Student: The target is ribosome-binding factor A from bacteria: MSRQDKVAEAIRQEVSIIIHDKLKDPRVGFVTITNVEITHDLRFAKIFFSVLGNEEAYTKTKLALDSSLGFIRKLTAQRLNLRFAPEIAFYEDRSSEYSVRIEEILNQIKEHNEQDEPKKSRRSDKKT
The starting nanobody, numbered sequentially like the target, is: EVQLVESGGGLVQAGGSLRLSCVASGITISGKRMAWYRQPPGNERDWVATIAGGETDYADSVKGRFTVSRDNAKNTLYLQMNSLEPEDTATYYCWDNRNKIWGQGTLVTVSS

This is the structural model for those sequences.
């Protein structure tokens, strides 16, 4: 696992915690951070998210996350002890929208069962 | 142990009202981001309303008709539903964002 991959995973985990624990904006829906892509120099991170619900839920969540970019960026860097806080941007991940719903259902059913590796379900919509 | 228990659903005629309750145990809901979702028969679970701190937000389809509130003393989240329409027919769930917990849901059926 490269350093980029380790930092990207750490960002994914911390941003998820920050969104769930620290954002008080009611426009934020049920968000899953599905992926993080970071540049080799660790200066820019694309944060992909999905939202349970329809287009309205996505739109409102995107607005709330974008309005909180500075807060999330600062807190992520502090919690990860990064000397330089990467610029971040949020991107909707509509390709995993179905996977988020399935994952929640499976977690409710198999609370004590083995977990599946994060592999993509068969794609049915490639154009997002 | 964290639990959310929804109640107050039932059969109601169009134009009627219902008040749903979500009683929480194992957590304190005061000040936390809590939400209502609904799942129409055969469809995806859709966001309805959120309360966070003193602020609320609503899906456009229910704005002006539904009101989310909470009673901190009873550790209970409410959804007051007025001017119900057949399209509001769904199983309603409350959602605790921090613990990722749903209840069993409570069925609301709106007939004309």
């Amino acid at each position: 696992m490269s350093r980029q991959d380790k930092v990207a995973e750490a960002i994914r985990q911390e941003v998820s915690i920050i969104i769930h624990d620290k954002l008080k904006d009611p426009r934020v829906g049920f968000v899953t951070i599905t992926n993080v892509e970071i540049t080799h120099d660790l200066r820019f991170a694309k944060i992909f998210f999905s939202v349970l619900g329809n287009e309205e839920a996505y739109t409102k969540t995107k607005l709330a996350l974008d309005s909180s970019l500075g807060f999330i960026r600062k807190l992520t860097a502090q919690r990860l002890n990064l000397r330089f806080a990467p610029e971040i941007a949020f991107y909707e991940d509509r390709s995993s929208e179905y996977s988020v719903r399935i994952e929640e259902i499976l977690n409710q059913i198999k609370e004590h069962n083995e977990q599946d590796e994060p592999k993509k379900s068969r794609r049915s919509d490639k154009k997002t | 142990e964290v639990q959310l228990v929804e109640s107050g659903g039932g059969l109601v005629q169009a134009g009627g009202s219902l008040r749903l309750s979500c009683v929480a145990s194992g957590i304190t809901i005061s000040g936390k981001r809590m939400a209502w979702y609904r799942q129409p028969p055969g469809n995806e679970r859709d966001w309805v309303a959120t309360i966070a701190g003193g602020e609320t937000d609503y899906a456009d389809s229910v704005k002006g008709r539904f009101t989310v509130s909470r009673d901190n003393a009873k550790n209970t989240l409410y959804l007051q539903m007025n001017s119900l329409e057949p399209e509001d027919t769904a199983t309603y769930y409350c959602w605790d964002n921090r613990n990722k917990i749903w209840g069993q849901g409570t069925l609301v059926t709106v007939s004309s």

Tutor: All structures and binding changes here are computed, and none is confirmed by measurement.

Student: The first trial combines E55F, N97I and N99R. Binder Glu55 rests on target Pro26, Asn97 hydrogen-bonds to target His20, and Asn99 has no steady partner. Is this binder stickier?

Tutor: It is predicted to be less sticky, with no reliable pose. Losing the His20 bond may matter, but the three changes cannot be separated.

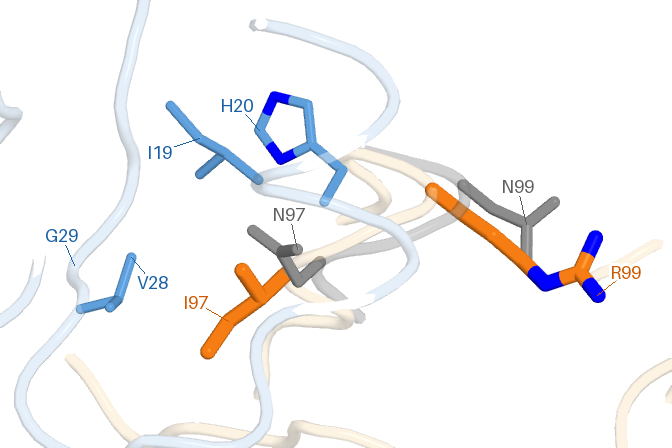
N97I and N99R overlaid on the earlier pose near target His20, with old side chains gray, new ones orange and target residues blue. Each close-up shows one of several predicted models, with close polar atoms joined by dashes; the description keeps to bonds found in a majority of the models.

Student: Next come T50Y, D57G and A59V. Thr50 hydrogen-bonds to target Pro26's backbone, Asp57 forms a salt bridge with target Lys60, and Ala59 grazes target Glu56. How does this stack up against the start?

Tutor: Behind it in predicted binding, with an uncertain pose. Tyrosine may be too bulky beside Pro26.

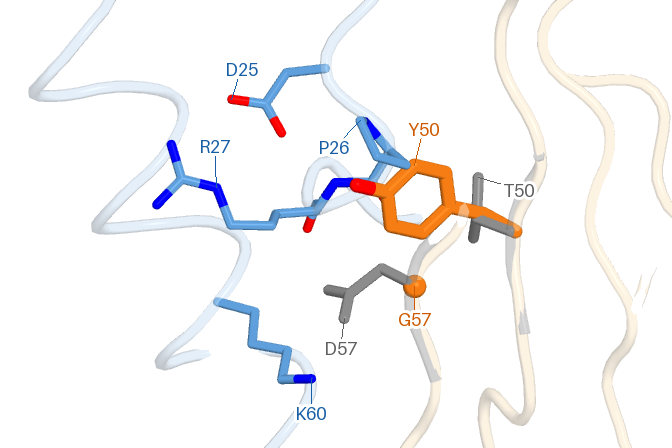
T50Y and D57G overlaid near target Pro26, Arg27 and Lys60.

Student: Do D57A, Y58M and K100T improve complementarity? Asp57 lies against target Pro26 and Arg27 besides pairing with Lys60, Tyr58's backbone bonds to that lysine, and Lys100 brushes target His20.

Tutor: Yes, predicted binding improves, making this the best design so far. Ala57 keeps Pro26 and Arg27, while Met58 and Thr100 touch little or nothing. The pose shifts: binder Arg33 gains a hydrogen bond to target Leu23's backbone, and Asn97 loses its bond to His20. The salt bridge looks dispensable, though no single change earns the credit.

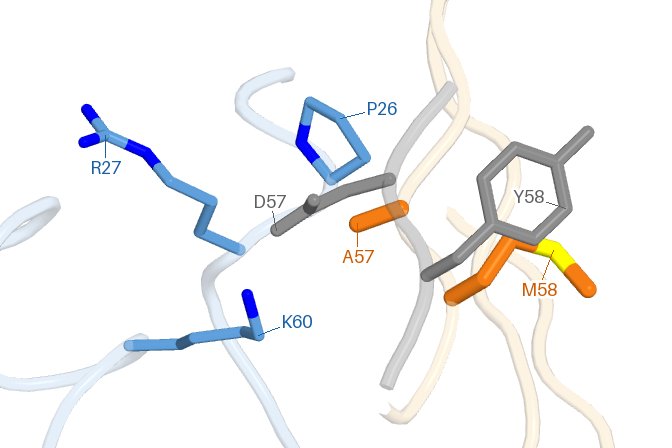
D57A and Y58M beside target Pro26, Arg27 and Lys60.

Student: Should G31Q, R33D and A59T bind worse than that? Arg33, in CDR1, hydrogen-bonds to the target backbone at Ile19, Leu23 and Val28. Gly31 and Ala59 skim target Lys24 and Glu56.

Tutor: Yes, far worse by prediction, with no dependable pose. Arginine can donate hydrogen bonds to several backbone carbonyls, which short, negative aspartate would probably repel.

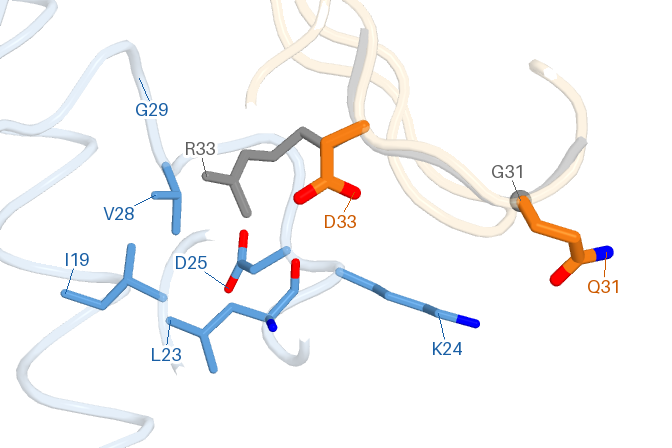
R33D and G31Q overlaid near target Ile19, Leu23, Lys24 and Val28.

Student: Do T50V and I101L make it stickier? Thr50, in CDR2, now only leans on target Pro26, and Ile101 has no lasting contact.

Tutor: No, the prediction is much less sticky, and the pose is unresolved. Valine resembles threonine without the hydroxyl, so polarity may matter here, though I101L could contribute.

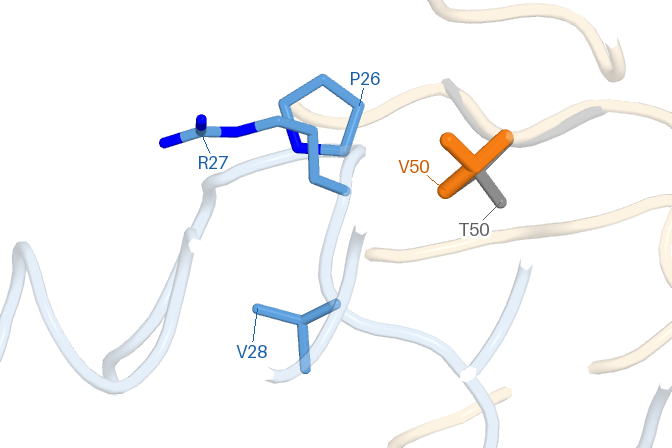
T50V overlaid near target Pro26, Arg27 and Val28.

Student: How do R33V and A59V compare with the best design so far? They replace the arginine holding the target backbone and the alanine near target Glu56.

Tutor: Far behind in modelled binding, without a credible pose. Valine's side chain cannot hydrogen-bond, which is the likely problem at position 33.

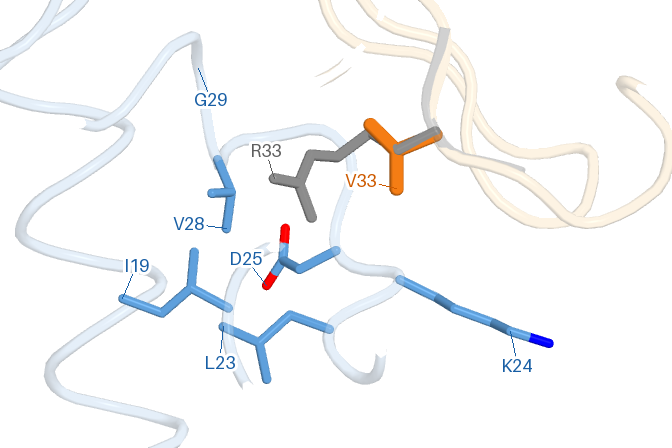
R33V overlaid near target Ile19, Leu23 and Val28.

Student: Does N97E alone improve the fit? Asn97, in CDR3, sits against target His20.

Tutor: No, predicted binding worsens sharply and no pose is convincing. This change is isolated, so glutamate's extra length or charge presumably suits the site poorly.

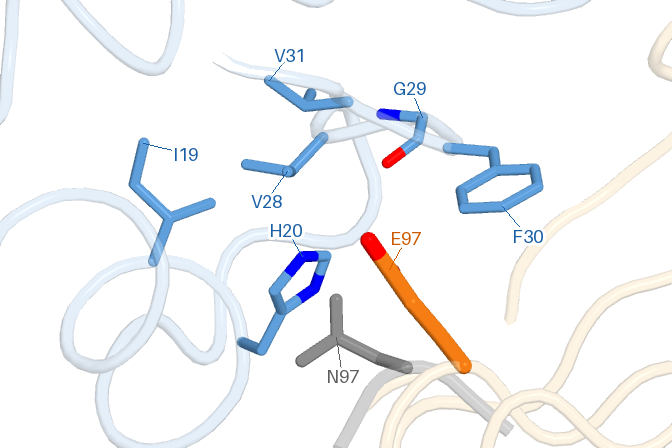
N97E beside target Ile19, His20 and Phe30.

Student: Should N97E bind worse than the best design so far when joined by G31K and A59P? Those two replace light touches on target Lys24 and Glu56.

Tutor: Yes, it should bind far worse, again with no settled pose. The additions do not rescue N97E, which could explain the loss alone.

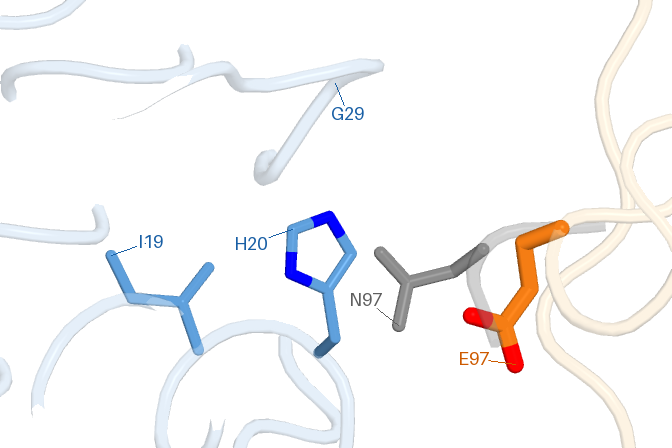
N97E beside target Ile19, His20 and Gly29.

Student: Are G31T and R33L stickier? Gly31 is just within reach of target Lys24, and Arg33 lies on target Val28 while making its backbone bonds.

Tutor: No, much less sticky in the model, with no trustworthy pose. Leucine could offer greasy contact but no hydrogen bonds, which suggests that packing alone is insufficient.

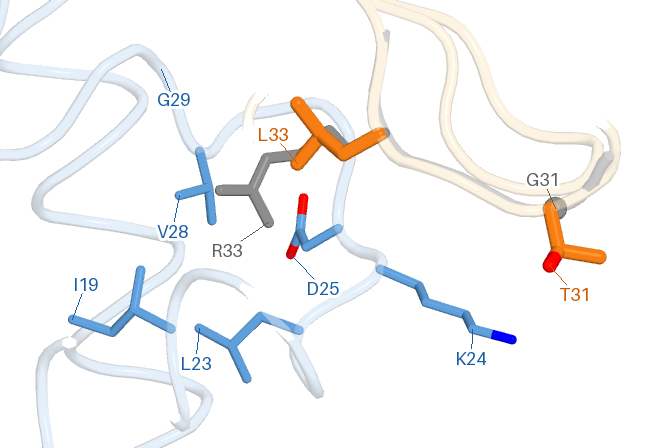
R33L and G31T overlaid near target Leu23, Lys24 and Val28.

Student: Where do N97Y and T100R stand? Asn97 touches target His20, while Thr100 has no regular partner.

Tutor: Far behind on predicted binding, and the pose is unclear. Tyrosine may crowd His20, though the added arginine could also interfere.

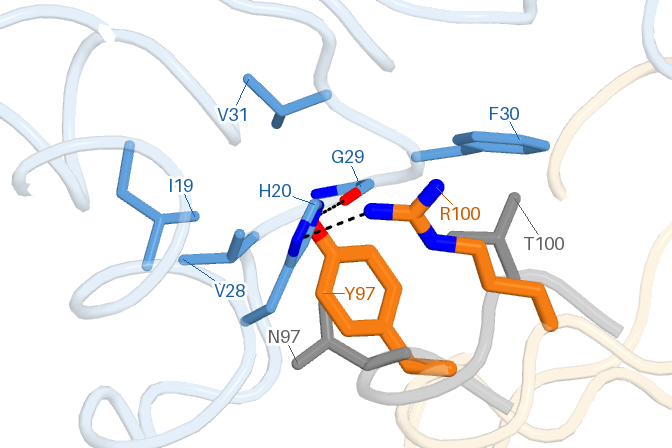
N97Y and T100R near target His20 and Phe30.

Student: Does T50N, replacing the threonine against target Pro26, improve complementarity?

Tutor: Yes, computed binding improves, and this becomes the best design so far. Asn50 hydrogen-bonds to the target backbone at both Pro26 and Val28, probably because its amide reaches further and can both donate and accept. The pose shifts too. Binder Arg33 trades target Ile19 for Asp25, Tyr37 moves its bond from target Phe30 to Leu52, and Ala35 meets Phe30, while binder Ala52 leaves target Lys24.

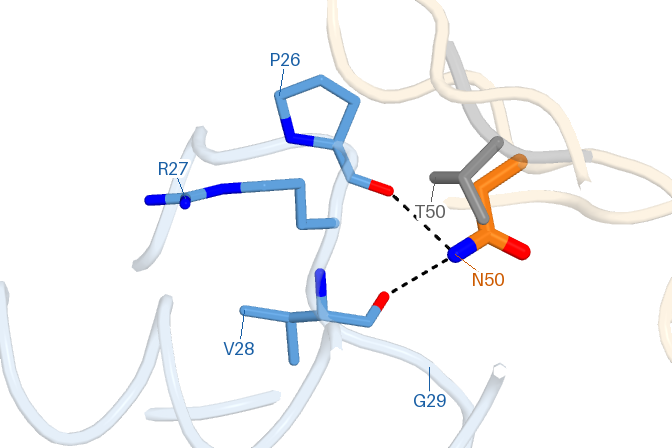
T50N beside target Pro26 and Val28.

Student: Should E55W, N97G and T100S bind worse than that? Glu55 rests on target Pro26, Asn97 on target His20 and Phe30, and Thr100 remains free.

Tutor: Yes, far worse is the prediction. Trp55 still covers Pro26, but Gly97 hardly reaches either partner and Ser100 only grazes Phe30. The pose moves, taking Ala35 off Phe30. Binder Arg98 gains a salt bridge to target Asp21, which apparently cannot offset the thinner packing.

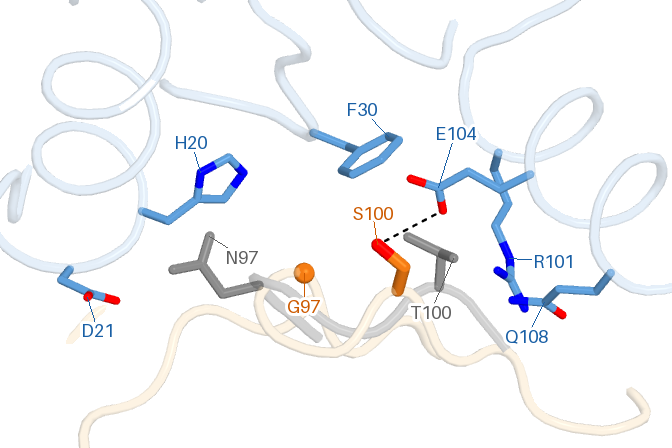
N97G and T100S near target His20, Asp21 and Phe30.

Student: Do A52V and I101S make it stickier? Ala52 touches target Pro26, and Ile101 has no steady contact.

Tutor: Yes, it is predicted to be stickier and is now the best design so far. Val52 lies against target Lys24 instead, while Ser101 stays unengaged. The framework also gains contacts: Tyr37 with target Gly53, and Asp46 and Trp47 with target Asn54. Valine may suit the lysine's hydrocarbon stem, but neither change is tested alone.

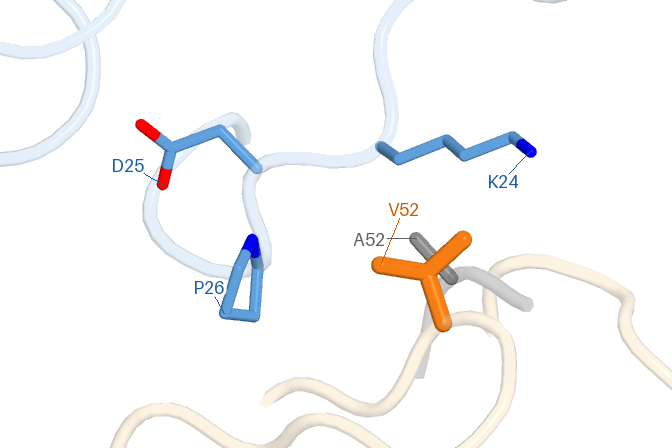
A52V beside target Lys24, Asp25 and Pro26.

Student: How do R33V, A35T and W95V stack up? All three old residues touch target Phe30. Arg33 also bonds to the target backbone, and Trp95 reaches target Leu52.

Tutor: Far behind in the prediction, with no reliable pose. Losing both the arginine's bonds and the tryptophan's broad face probably dismantles the central contacts.

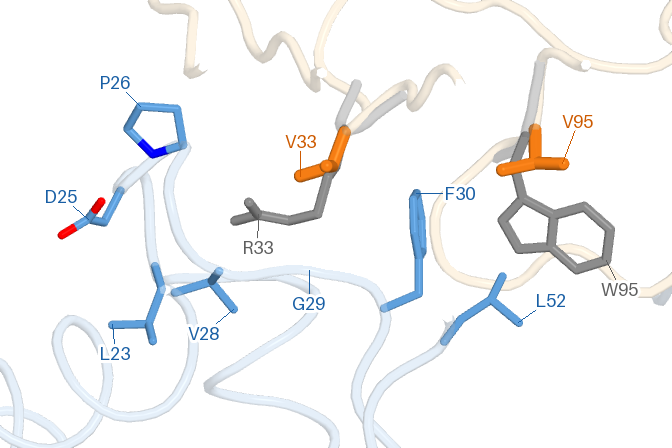
R33V and W95V overlaid near target Val28, Phe30 and Leu52.

Student: Do R33Q and E55G improve the fit? Arg33 bonds to target Leu23, Asp25 and Val28, and Glu55 lies on target Pro26.

Tutor: No, predicted binding worsens. Gln33 bonds to the backbone of Val28 and Gly29 and still touches Phe30, but misses Leu23 and Asp25. Gly55 scarcely meets Pro26. Glutamine seems only a partial substitute, though the lost Pro26 packing may also count.

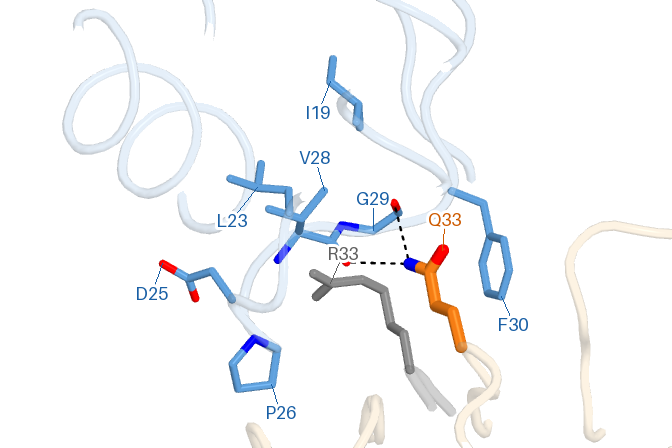
R33Q near target Leu23, Asp25, Val28 and Gly29.

Student: Should N50D bind worse? Asn50 holds the backbone of target Pro26 and Val28.

Tutor: Yes, it is expected to bind far worse, with no dependable pose. Aspartate has nearly the same shape, but cannot donate a hydrogen bond and likely puts negative charge against backbone carbonyls.

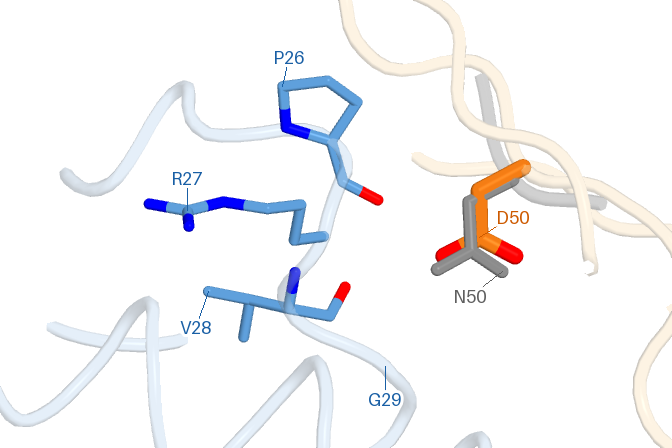
N50D overlaid near target Pro26 and Val28.

Student: Are R33K, N97D and R98G stickier? Arg33 has its three backbone partners, Asn97 again hydrogen-bonds to target His20, and Arg98 has no steady contact.

Tutor: No, predicted stickiness falls steeply and the pose is uncertain. Lysine keeps the charge but lacks arginine's spread of donors. Asp97 may be equally responsible, given how glutamate fares there.

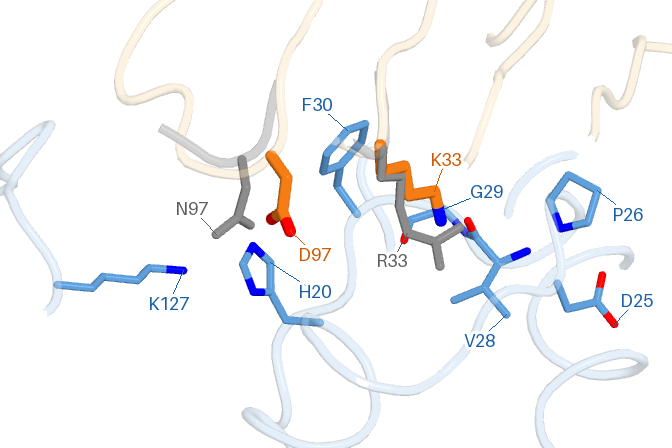
R33K and N97D overlaid near target His20, Asp25 and Val28.

Student: How do R33V and N50V compare? Both old residues hydrogen-bond to the target loop, sharing Val28.

Tutor: Far behind in computed binding, without a convincing pose. Two valines presumably leave that backbone short of polar partners.

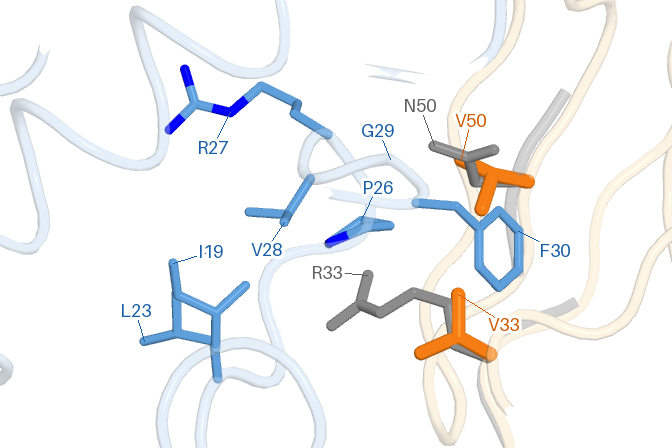
R33V and N50V overlaid near target Leu23, Pro26 and Val28.

Student: Which design is best overall?

Tutor: The one carrying D57A, Y58M, K100T, T50N, A52V and I101S. It has a confident modelled interface and is predicted to bind far better than the start: EVQLVESGGGLVQAGGSLRLSCVASGITISGKRMAWYRQPPGNERDWVANIVGGETAMADSVKGRFTVSRDNAKNTLYLQMNSLEPEDTATYYCWDNRNTSWGQGTLVTVSS

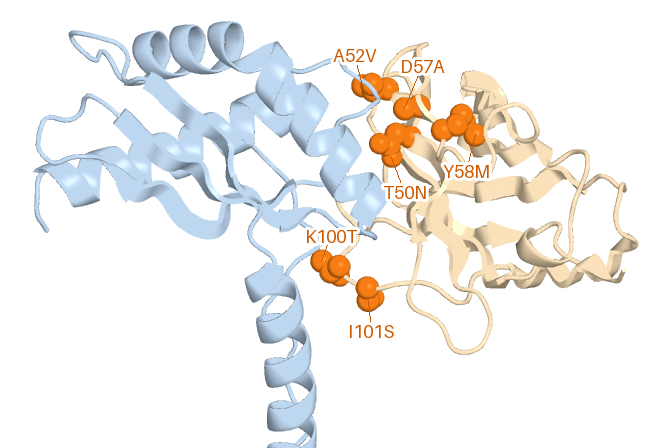
The final complex, with the target pale blue, the binder pale orange and changed side chains as orange spheres.

Student: What does this target want from a binder?

Tutor: The predictions favor hydrogen bonds to its loop backbone from Leu23 to Val28, supplied by binder Arg33 and Asn50. They favor keeping Asn97 against target His20, and Ala35, Tyr37, Trp95 and Trp102 around the hydrophobic patch of target Phe30 and Leu52. Binder Trp47 covers the helix at target Glu56 to Lys60, while small nonpolar Val52 and Ala57 fit along the loop.

They disfavor acidic residues at binder positions 50 and 97. Every variant replacing Arg33 or Asn97, or putting a hydrophobic residue at 50, also falls behind, although most carry other changes. Here, well-placed backbone hydrogen bonds appear more valuable than the salt bridges that come and go.